# Designing a minibinder against a Streptomyces methyltransferase

The target was a class I SAM-dependent methyltransferase from Streptomyces.

Target sequence: MQTQTEPLRAVLDTLPARTPATRAAPPRLPGLESVSPVGPQDIWLHEALLGPYSEDILAYLNLVRRRGGTVLDLGSGAGRLAVPFARHGFRVDAVDRDAASLDRLHAWAARIGPRTRQSVTTVQADLNLLKLRRSYDLVLLAGTMVSAVSPAARPGLLHEVASHLEEGGTLALDYTSHETGELARCPRRTHRFQVPRCDGVVEWAVVQQVFDTGAMTERITYRTERPADARARSSATTTLKWVVDQDALRDELRAAGLHITERRQQRLDRRTLSVFLACRT

Starting binder: SRNEKVYEAYRKEKQKIYSEHMQELEDRKANPKKASDPEFFAKAYRKFKERQRQAFDDLIDFLNIDEDD

Predicted complex (target, then binder):
Amino acid sequence: MQTQTEPLRAVLDTLPARTPATRAAPPRLPGLESVSPVGPQDIWLHEALLGPYSEDILAYLNLVRRRGGTVLDLGSGAGRLAVPFARHGFRVDAVDRDAASLDRLHAWAARIGPRTRQSVTTVQADLNLLKLRRSYDLVLLAGTMVSAVSPAARPGLLHEVASHLEEGGTLALDYTSHETGELARCPRRTHRFQVPRCDGVVEWAVVQQVFDTGAMTERITYRTERPADARARSSATTTLKWVVDQDALRDELRAAGLHITERRQQRLDRRTLSVFLACRT
Amino acid sequence: SRNEKVYEAYRKEKQKIYSEHMQELEDRKANPKKASDPEFFAKAYRKFKERQRQAFDDLIDFLNIDEDD
């Protein structure tokens, strides 16, 4: 499962008022920051829908200074952080379970230039079972990637990361914090927006977000709706994220020997905060 | 700050790229003469994606990690 920071939140924050399902809405501009979707069957749709999320790039880049160093990008997707770090002189290991995303990452780095391409190594791996072979100056769990790791596997991941930080190295991550009462009252949100295809067809993309407050999970479903006069094709991609318990995460970080050196938060809506943490051993 | 201006320019450019692509698709559908070109949509889509990539590459190039304003 691979999702990026706040792509759904960025979409939610910019979407216009809802329209009835039985009416075609006027074309809407997506105020989109993107999600790196999983599921290769609709790659063109995901790229059109989810262009690279960019709002957090500077925050992560600013954790290191101008010197070269080693960076681990956990849950890299197609490299929206890995490639910028490589272009700025860092050696980057990009980890993702989706091989198609890593192929796109390589292609992008190569297009930029041979130096950037040589600065990125991709590793296909499952974060729930991660074993590292080298140490890093900076480890990223960006794009709410800490929420993609099961609560059972998260302490092990944090221990693995902590034991592979160079002296003075940093783990940086972000997640969303939710008001539980609001989630229980309104556990389902649905949004629509238009996505152009390579054949000129404009489709309605539907993003459905469903919270299960009993399991403390968020299920995000991406699907397309085609006009009735076009050949109908149903395509859906579902990802699962865990609603982060902040006290549990803090205790897990401490148990791994990490302490928080920087905490920032930003309100995304009435019930949701984006939280950014930098941690060191 | 300079980096804030860089981000603002990127956000505007991203929206402009999308709006112009969508307008181009609508203009093509309203003009039957252009609608007959079998390569039009593929060319438009490649241009759209290349503009998105270039805009993102420009953002990365213009950000300055060594500068605090």
């Amino acid at each position: 499962m691979q999702t990026q920071t706040e792509p759904l939140r960025a979409v939610l924050d910019t979407l216009p008022a809802r329209t009835p399902a039985t009416r075609a809405a006027p074309p809407r501009l997506p105020g989109l920051e993107s999600v790196s979707p999983v599921g290769p069957q609709d790659i063109w749709l995901h790229e059109a829908l989810l262009g690279p999320y960019s709002e957090d790039i500077l925050a992560y880049l600013n954790l290191v200074r101008r010197r070269g160093g080693t960076v681990l990008d956990l849950g890299s997707g197609a490299g929206r952080l890995a490639v910028p770090f490589a272009r700025h002189g860092f050696r980057v290991d990009a980890v993702d379970r989706d091989a198609a995303s890593l192929d796109r990452l390589h292609a992008w780095a190569a297009r930029i230039g041979p130096r950037t391409r040589q600065s990125v190594t991709t590793v296909q791996a499952d974060l729930n079972l991660l074993k590292l072979r080298r140490s890093y100056d900076l480890v990223l769990l960006a794009g709410t990637m800490v929420s993609a790791v099961s609560p059972a596997a998260r302490p092990g991941l944090l221990h693995e990361v902590a034991s592979h930080l160079e002296e003075g190295g940093t783990l940086a991550l972000d997640y969303t914090s939710h008001e539980t009462g609001e989630l229980a009252r309104c556990p389902r949100r649905t949004h629509r927006f238009q996505v152009p295809r390579c054949d000129g067809v404009v489709e309605w993309a539907v993003v459905q977000q469903v919270f299960d407050t009993g399991a403390m999970t968020e299920r995000i479903t991406y699907r397309t709706e085609r006009p009735a006069d076009a050949r109908a094709r149903s395509s859906a991609t579902t990802t699962l994220k865990w609603v982060v318990d902040q006290d549990a995460l803090r205790d897990e970080l401490r148990a791994a020997g990490l302490h928080i050196t920087e905490r920032r938060q930003q309100r995304l809506d009435r019930r949701t905060l984006s939280v950014f943490l930098a941690c060191r051993t | 700050s300079r980096n804030e201006k860089v981000y603002e320019a990127y956000r505007k450019e991203k929206q402009k790229i999308y709006s112009e692509h969508m307008q181009e698709l609508e203009d093509r559908k309203a003009n039957p003469k252009k609608a007959s070109d079998p390569e039009f949509f593929a060319k438009a889509y490649r241009k759209f994606k290349e503009r998105q990539r270039q805009a993102f590459d420009d953002l990365i190039d213009f950000l300055n990690i060594d500068e605090d304003d």

All structures and binding effects here were computed, and would need confirming by experiment.

## The two ends of the interface

The first mutant, F41Y in the binder's second helix, left predicted binding about the same. Either ring lay against target Asp199 and Gly200, so the hydroxyl apparently added little. Binder Lys29 lost its hydrogen bond to the Gly200 backbone. The starting design remained the running best.

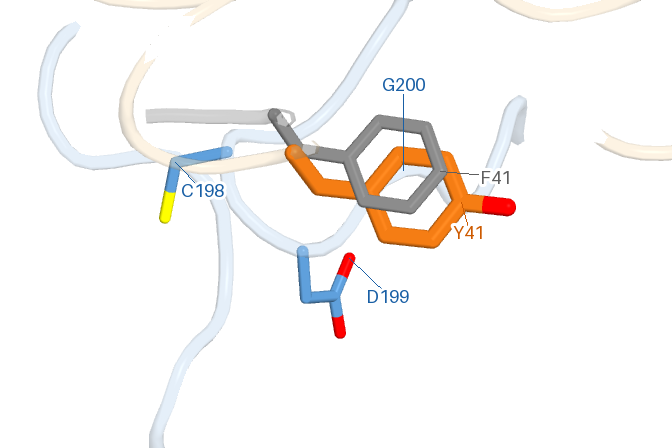
F41Y beside target Asp199 and Gly200, with the old side chain gray, the new one orange and target residues blue. The close-ups each come from a single predicted structure, whose polar contacts are dashed; some don't hold up in repeat predictions, and the text doesn't count them.

D61E, late in the second helix, also made no appreciable difference to the prediction and was not kept. Aspartate had formed a salt bridge with target Arg87, which the longer glutamate only grazed, suggesting that the bridge was dispensable.

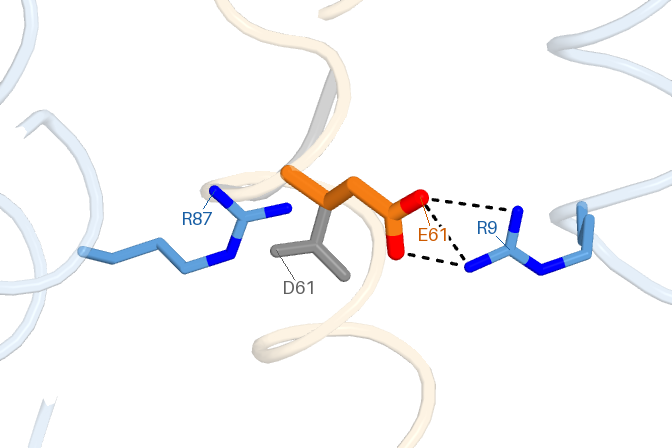
D61E near target Arg87, with the old binder laid onto the new pose.

M22F, in the first helix, was predicted to bind about as well as the running best, and methionine stayed. Both side chains rested on target Pro196 and Val202. Binder Asp57 gained contact with target Ile112, perhaps offsetting the hydrogen bonds that binder Tyr18 and Lys29 lost to the target backbone.

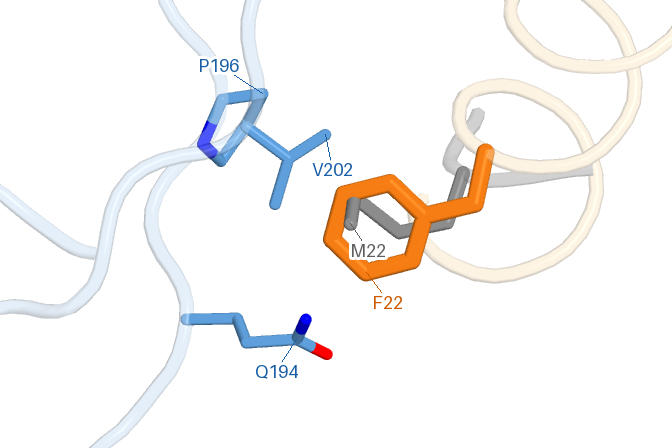
M22F with target Gln194, Pro196 and Val202.

## The surface around target Pro84 and Trp108

R53M+F56Y+I65E was predicted to weaken binding. Binder Met53 kept contact with target Arg111 while removing a like-charge pairing, and binder Tyr56 traded target Ile57 for Pro84 and a hydrogen bond to the Arg80 backbone. In the binder's tail, Ile65 had covered target Leu61, His88 and Phe90, whereas glutamate found no lasting partner. That lost hydrophobic contact was a plausible cost, though not isolated, and the mutant was dropped.

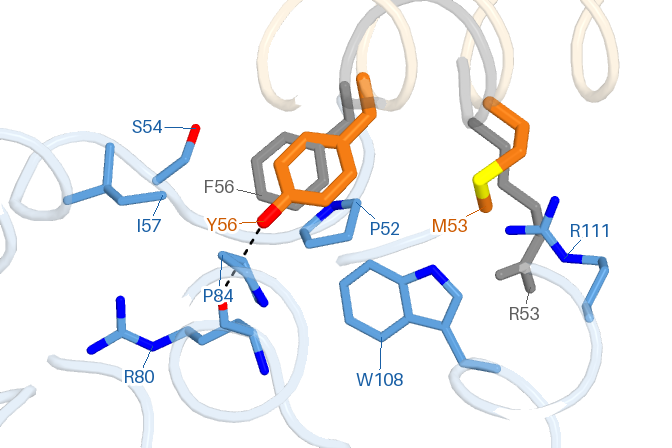
F56Y and R53M among target Ile57, Arg80, Pro84, Trp108 and Arg111.

N3I+S19F+I60F was a poorer predicted binder and was discarded. Binder position 3 still touched target Leu58, and position 19 stayed clear of the target. Binder Ile60 had nestled among target Pro84, Arg87 and Trp108; phenylalanine lost Trp108 and the backbone hydrogen bond to target His88. The binder shifted, and its Ile65 left target Leu61 and His88, possibly because the ring at 60 was too bulky.

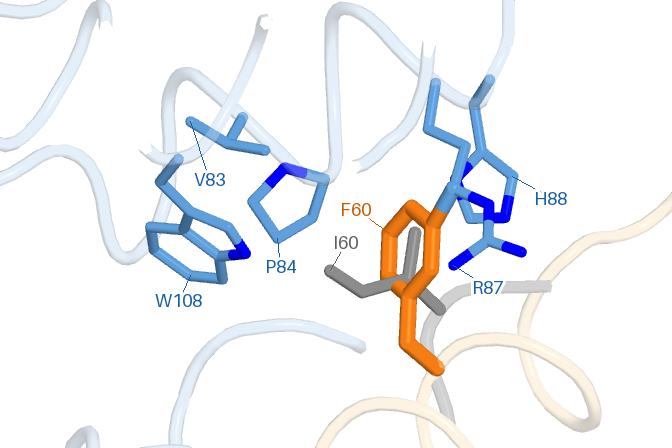
I60F with target Pro84, Arg87, His88 and Trp108.

Y7K+F56Y+I60V came out level in the prediction and was not adopted. Binder Tyr7 had hydrogen-bonded to the backbone of target Ser54 and Leu58; lysine bonded to that of Glu55 instead. Binder Tyr56 again reached the target Arg80 backbone, while Val60 lost target Trp108 but held Pro84, Arg87 and His88. New contacts from binder Tyr10 and Leu63 may have compensated for the losses.

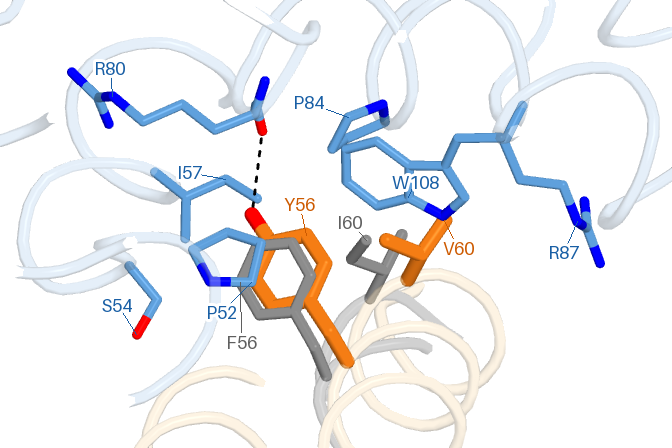
F56Y and I60V near target Pro52, Arg80, Pro84 and Trp108.

## Around target Leu50 and Pro196

Y18F, in the first helix, was predicted to strengthen binding and became the running best. Tyrosine had hydrogen-bonded to the backbone of target Gln194. Without the hydroxyl, the ring settled against target Leu50 and Pro196, and binder Lys49 gained a hydrogen bond to the target Ala48 backbone. These nonpolar neighbors seemingly suited a plain ring better.

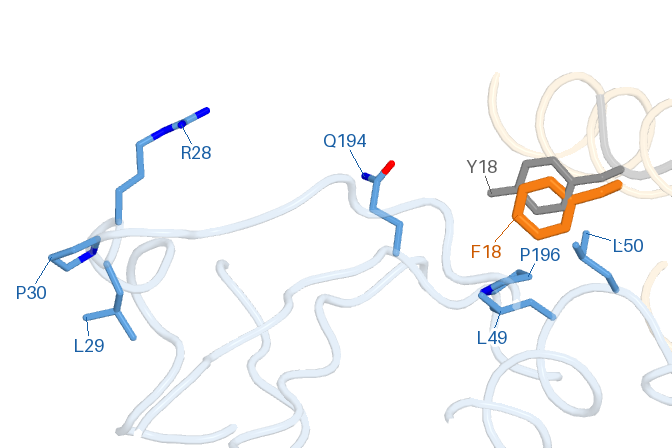
Y18F with target Leu50, Gln194 and Pro196.

With Y45V, in the second helix, the design was predicted to bind more weakly, so tyrosine stayed. Its ring had lain along target Arg197 and Cys198; valine kept Cys198 and touched target Trp44 but lost Arg197. Binder Met22, Lys49 and Gln52 also lost contacts. A short, branched side chain probably could not replace the broad aromatic face.

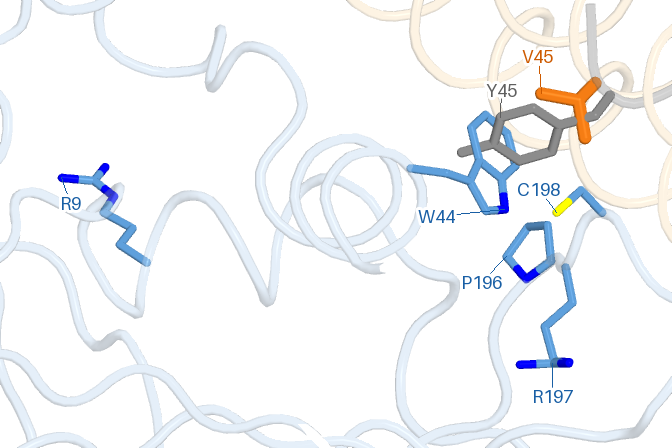
Y45V beside target Trp44, Arg197 and Cys198.

## Along the binder's two helices

Y10L+Q52I+D57Q came out far behind in the prediction and was rejected. Binder Tyr10 had only brushed the target, but Gln52 had hydrogen-bonded to the target Leu49 backbone, and binder Asp57 had made a hydrogen bond to target Trp108 and a salt bridge with Arg111. Isoleucine lacks a polar side chain and glutamine lacks the charge, so either loss could have mattered. The mutant could not be placed reliably, leaving its contacts unknown.

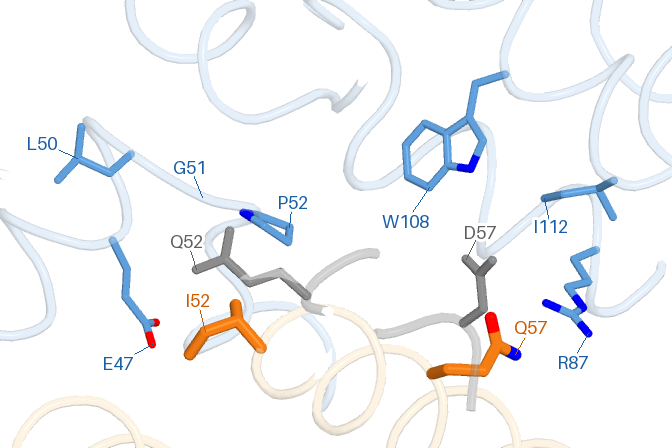
D57Q and Q52I with target Leu50, Pro52 and Trp108.

R53A had little effect on predicted binding and was not retained. Binder Arg53 had pressed against target Arg111 despite their shared charge, whereas alanine hardly reached it. Any relief from repulsion may have been cancelled by lost packing.

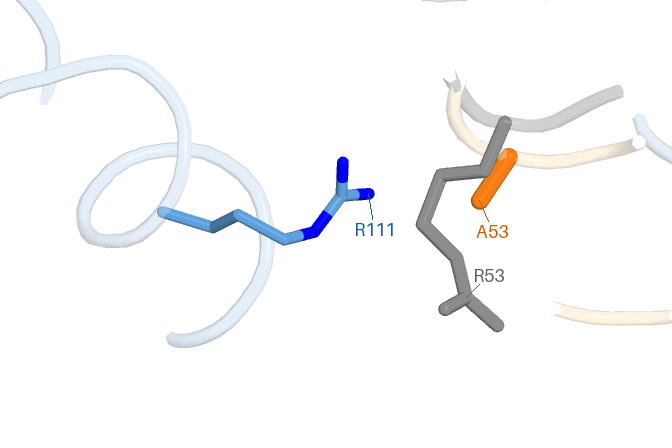
R53A opposite target Arg111.

R11Y+Y45V+I60Y was a far poorer predicted binder, with no dependable arrangement on the target, and was dropped. It removed the charge that paired binder Arg11 with target Glu55, repeated the unfavorable valine at 45, and put a large ring where binder Ile60 had met target Pro84 and Arg87. Their shares of the damage could not be separated.

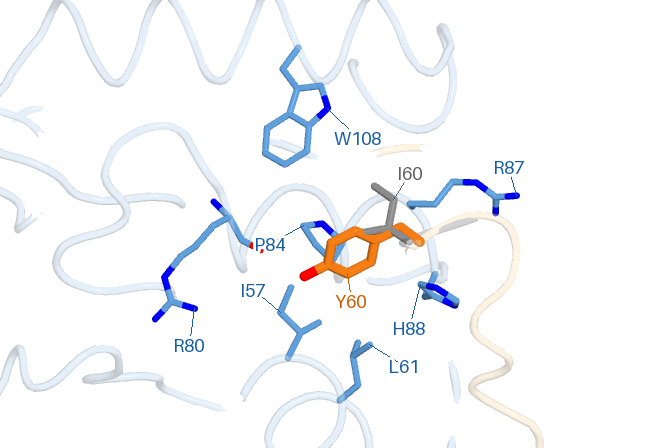
I60Y laid onto the earlier design's pose, near target Pro84, Arg87 and His88.

K14R+M22Y+D57P was predicted to weaken binding greatly and was set aside. Binder Lys14 had been marginal to the interface, and position 22, against target Pro196 and Val202, had already tolerated a ring. Suspicion therefore fell on Pro57, which would forfeit the bonds to target Trp108 and Arg111 and might kink the second helix, but no trustworthy complex emerged to check this.

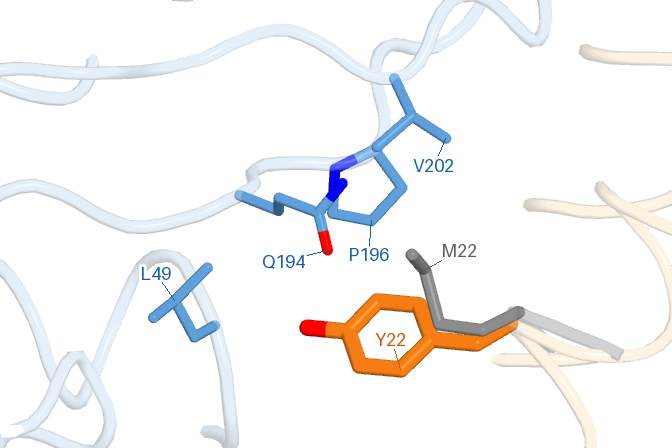
M22Y laid onto the earlier design's pose, beside target Pro196 and Val202.

For Y45W the prediction was essentially unchanged, and tyrosine remained. Tryptophan preserved contact with target Arg197 and Cys198, although binder Phe48 slipped off target Pro196. Together with the valine result, this suggested that the site favored an aromatic face but gained nothing from a larger one.

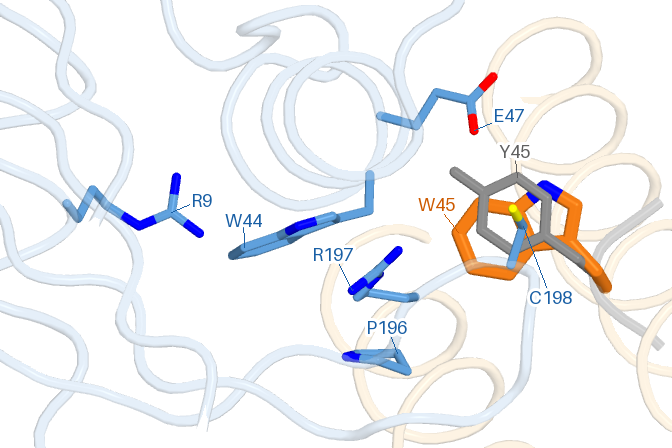
Y45W with target Pro196, Arg197 and Cys198.

## From target Ser54 to the binder's tail

Y10F+F56M+D61N was predicted to bind more tightly, and all three substitutions entered the running best. Binder Phe10 rested on target Ser54, which tyrosine had only skimmed. The flexible Met56 kept target Pro52, Ser54 and Trp108 but released Ile57, while binder Asn61 replaced the salt bridge to target Arg87 with a hydrogen bond. Binder Ile60 also regained contact with Trp108. Closer packing may explain the gain, but no single substitution could be credited.

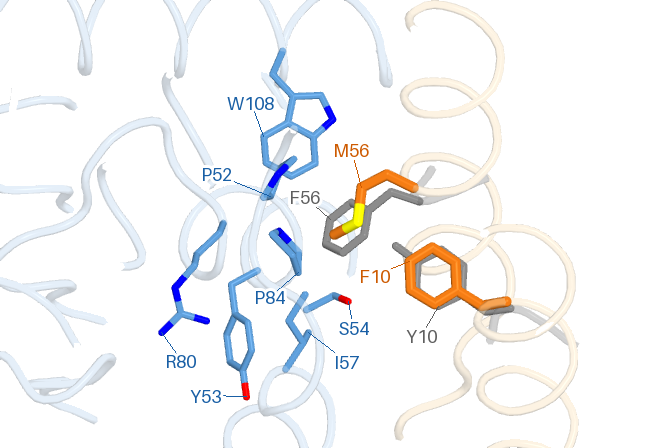
F56M and Y10F among target Pro52, Ser54, Ile57 and Trp108.

Y7F+K49I+I60Y fell far behind in the prediction and was discarded. Binder Phe7 still lay on target Ser54 and Leu58 but lacked the hydroxyl for bonding to the target backbone. Position 49 lost only a faint contact. Binder Tyr60 reached the target Arg80 backbone while giving up Ile112 and the His88 hydrogen bond, and binder Met56 came away from target Pro52 and Ser54. Both lost hydrogen bonds and crowding may have contributed.

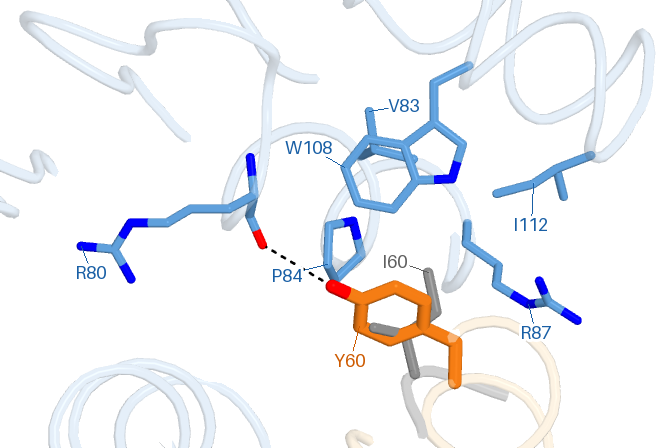
I60Y with target Arg80, Pro84, Trp108 and Ile112.

S19D+P38K+I65P came out ahead in the prediction and became the running best. Binder positions 19 and 38 had no persistent target contact before or after. In the tail, Pro65 kept target Leu61 and His88 but lost Phe90, and binder Leu63 gained a backbone hydrogen bond with His88. Proline may have stiffened the tail, though the contacts alone did not settle the cause.

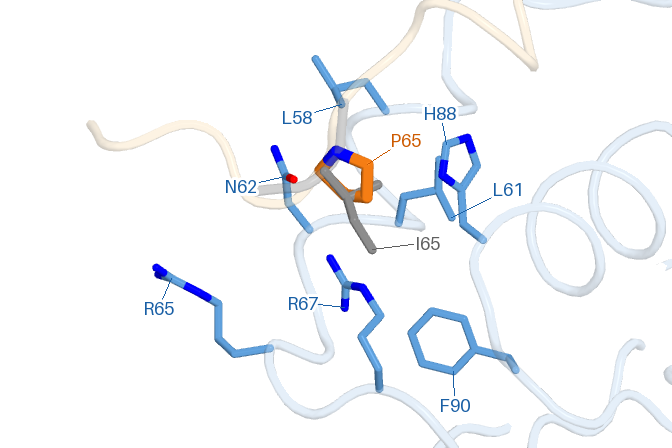
I65P near target Leu61, His88 and Phe90.

F10N+I60N+P65E was predicted to bind far more weakly and was rejected. Polar side chains replaced binder Phe10 on target Ser54, Ile60 on target Pro84, Trp108 and Ile112, and Pro65 on target Leu61 and His88. No credible binding mode was found, probably because so much nonpolar contact was removed at once.

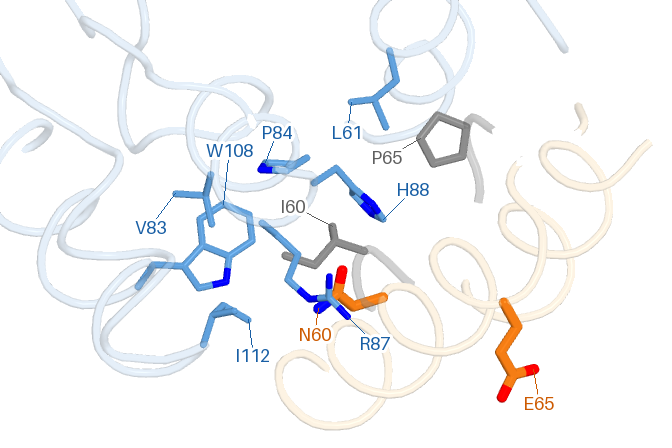
I60N and P65E laid onto the earlier design's pose, with target Leu61, Pro84, His88 and Trp108.

## The whole interface

The best design carried Y10F+Y18F+S19D+P38K+F56M+D61N+I65P and was a far better predicted binder than the start, with a confidently modelled interface.

Final sequence: SRNEKVYEAFRKEKQKIFDEHMQELEDRKANPKKASDKEFFAKAYRKFKERQRQAMDDLINFLNPDEDD

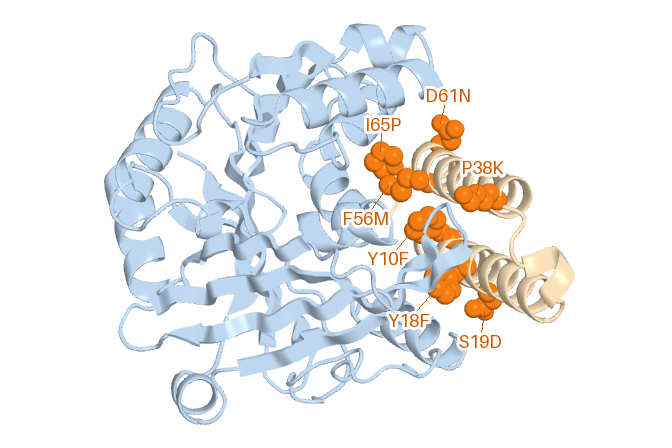
The final complex, with the target pale blue, the binder pale orange and side chains that differ from the start as orange spheres.

On the binder's first helix, the predictions favored phenylalanine over tyrosine at 18, the only gain traced to one substitution, although that ring was not among the final steady contacts. The favored design also set Tyr7, Phe10 and Arg11 against the target stretch from Ser54 to Leu58, supplying backbone hydrogen bonds, packing and a salt bridge.

On the second helix and tail, the predictions favored an aromatic at 45 against target Arg197 and Cys198, a nonpolar residue at 56, aspartate at 57 facing target Trp108 and Arg111, a compact aliphatic at 60 beside target Pro84, and proline or isoleucine at 65 on target Leu61 and His88. Charge at binder positions 53 and 61 appeared optional.

The predictions disfavored valine at 45 and, on evidence from combined substitutions only, rings or asparagine at 60, glutamate at 65, and replacement of binder Asp57.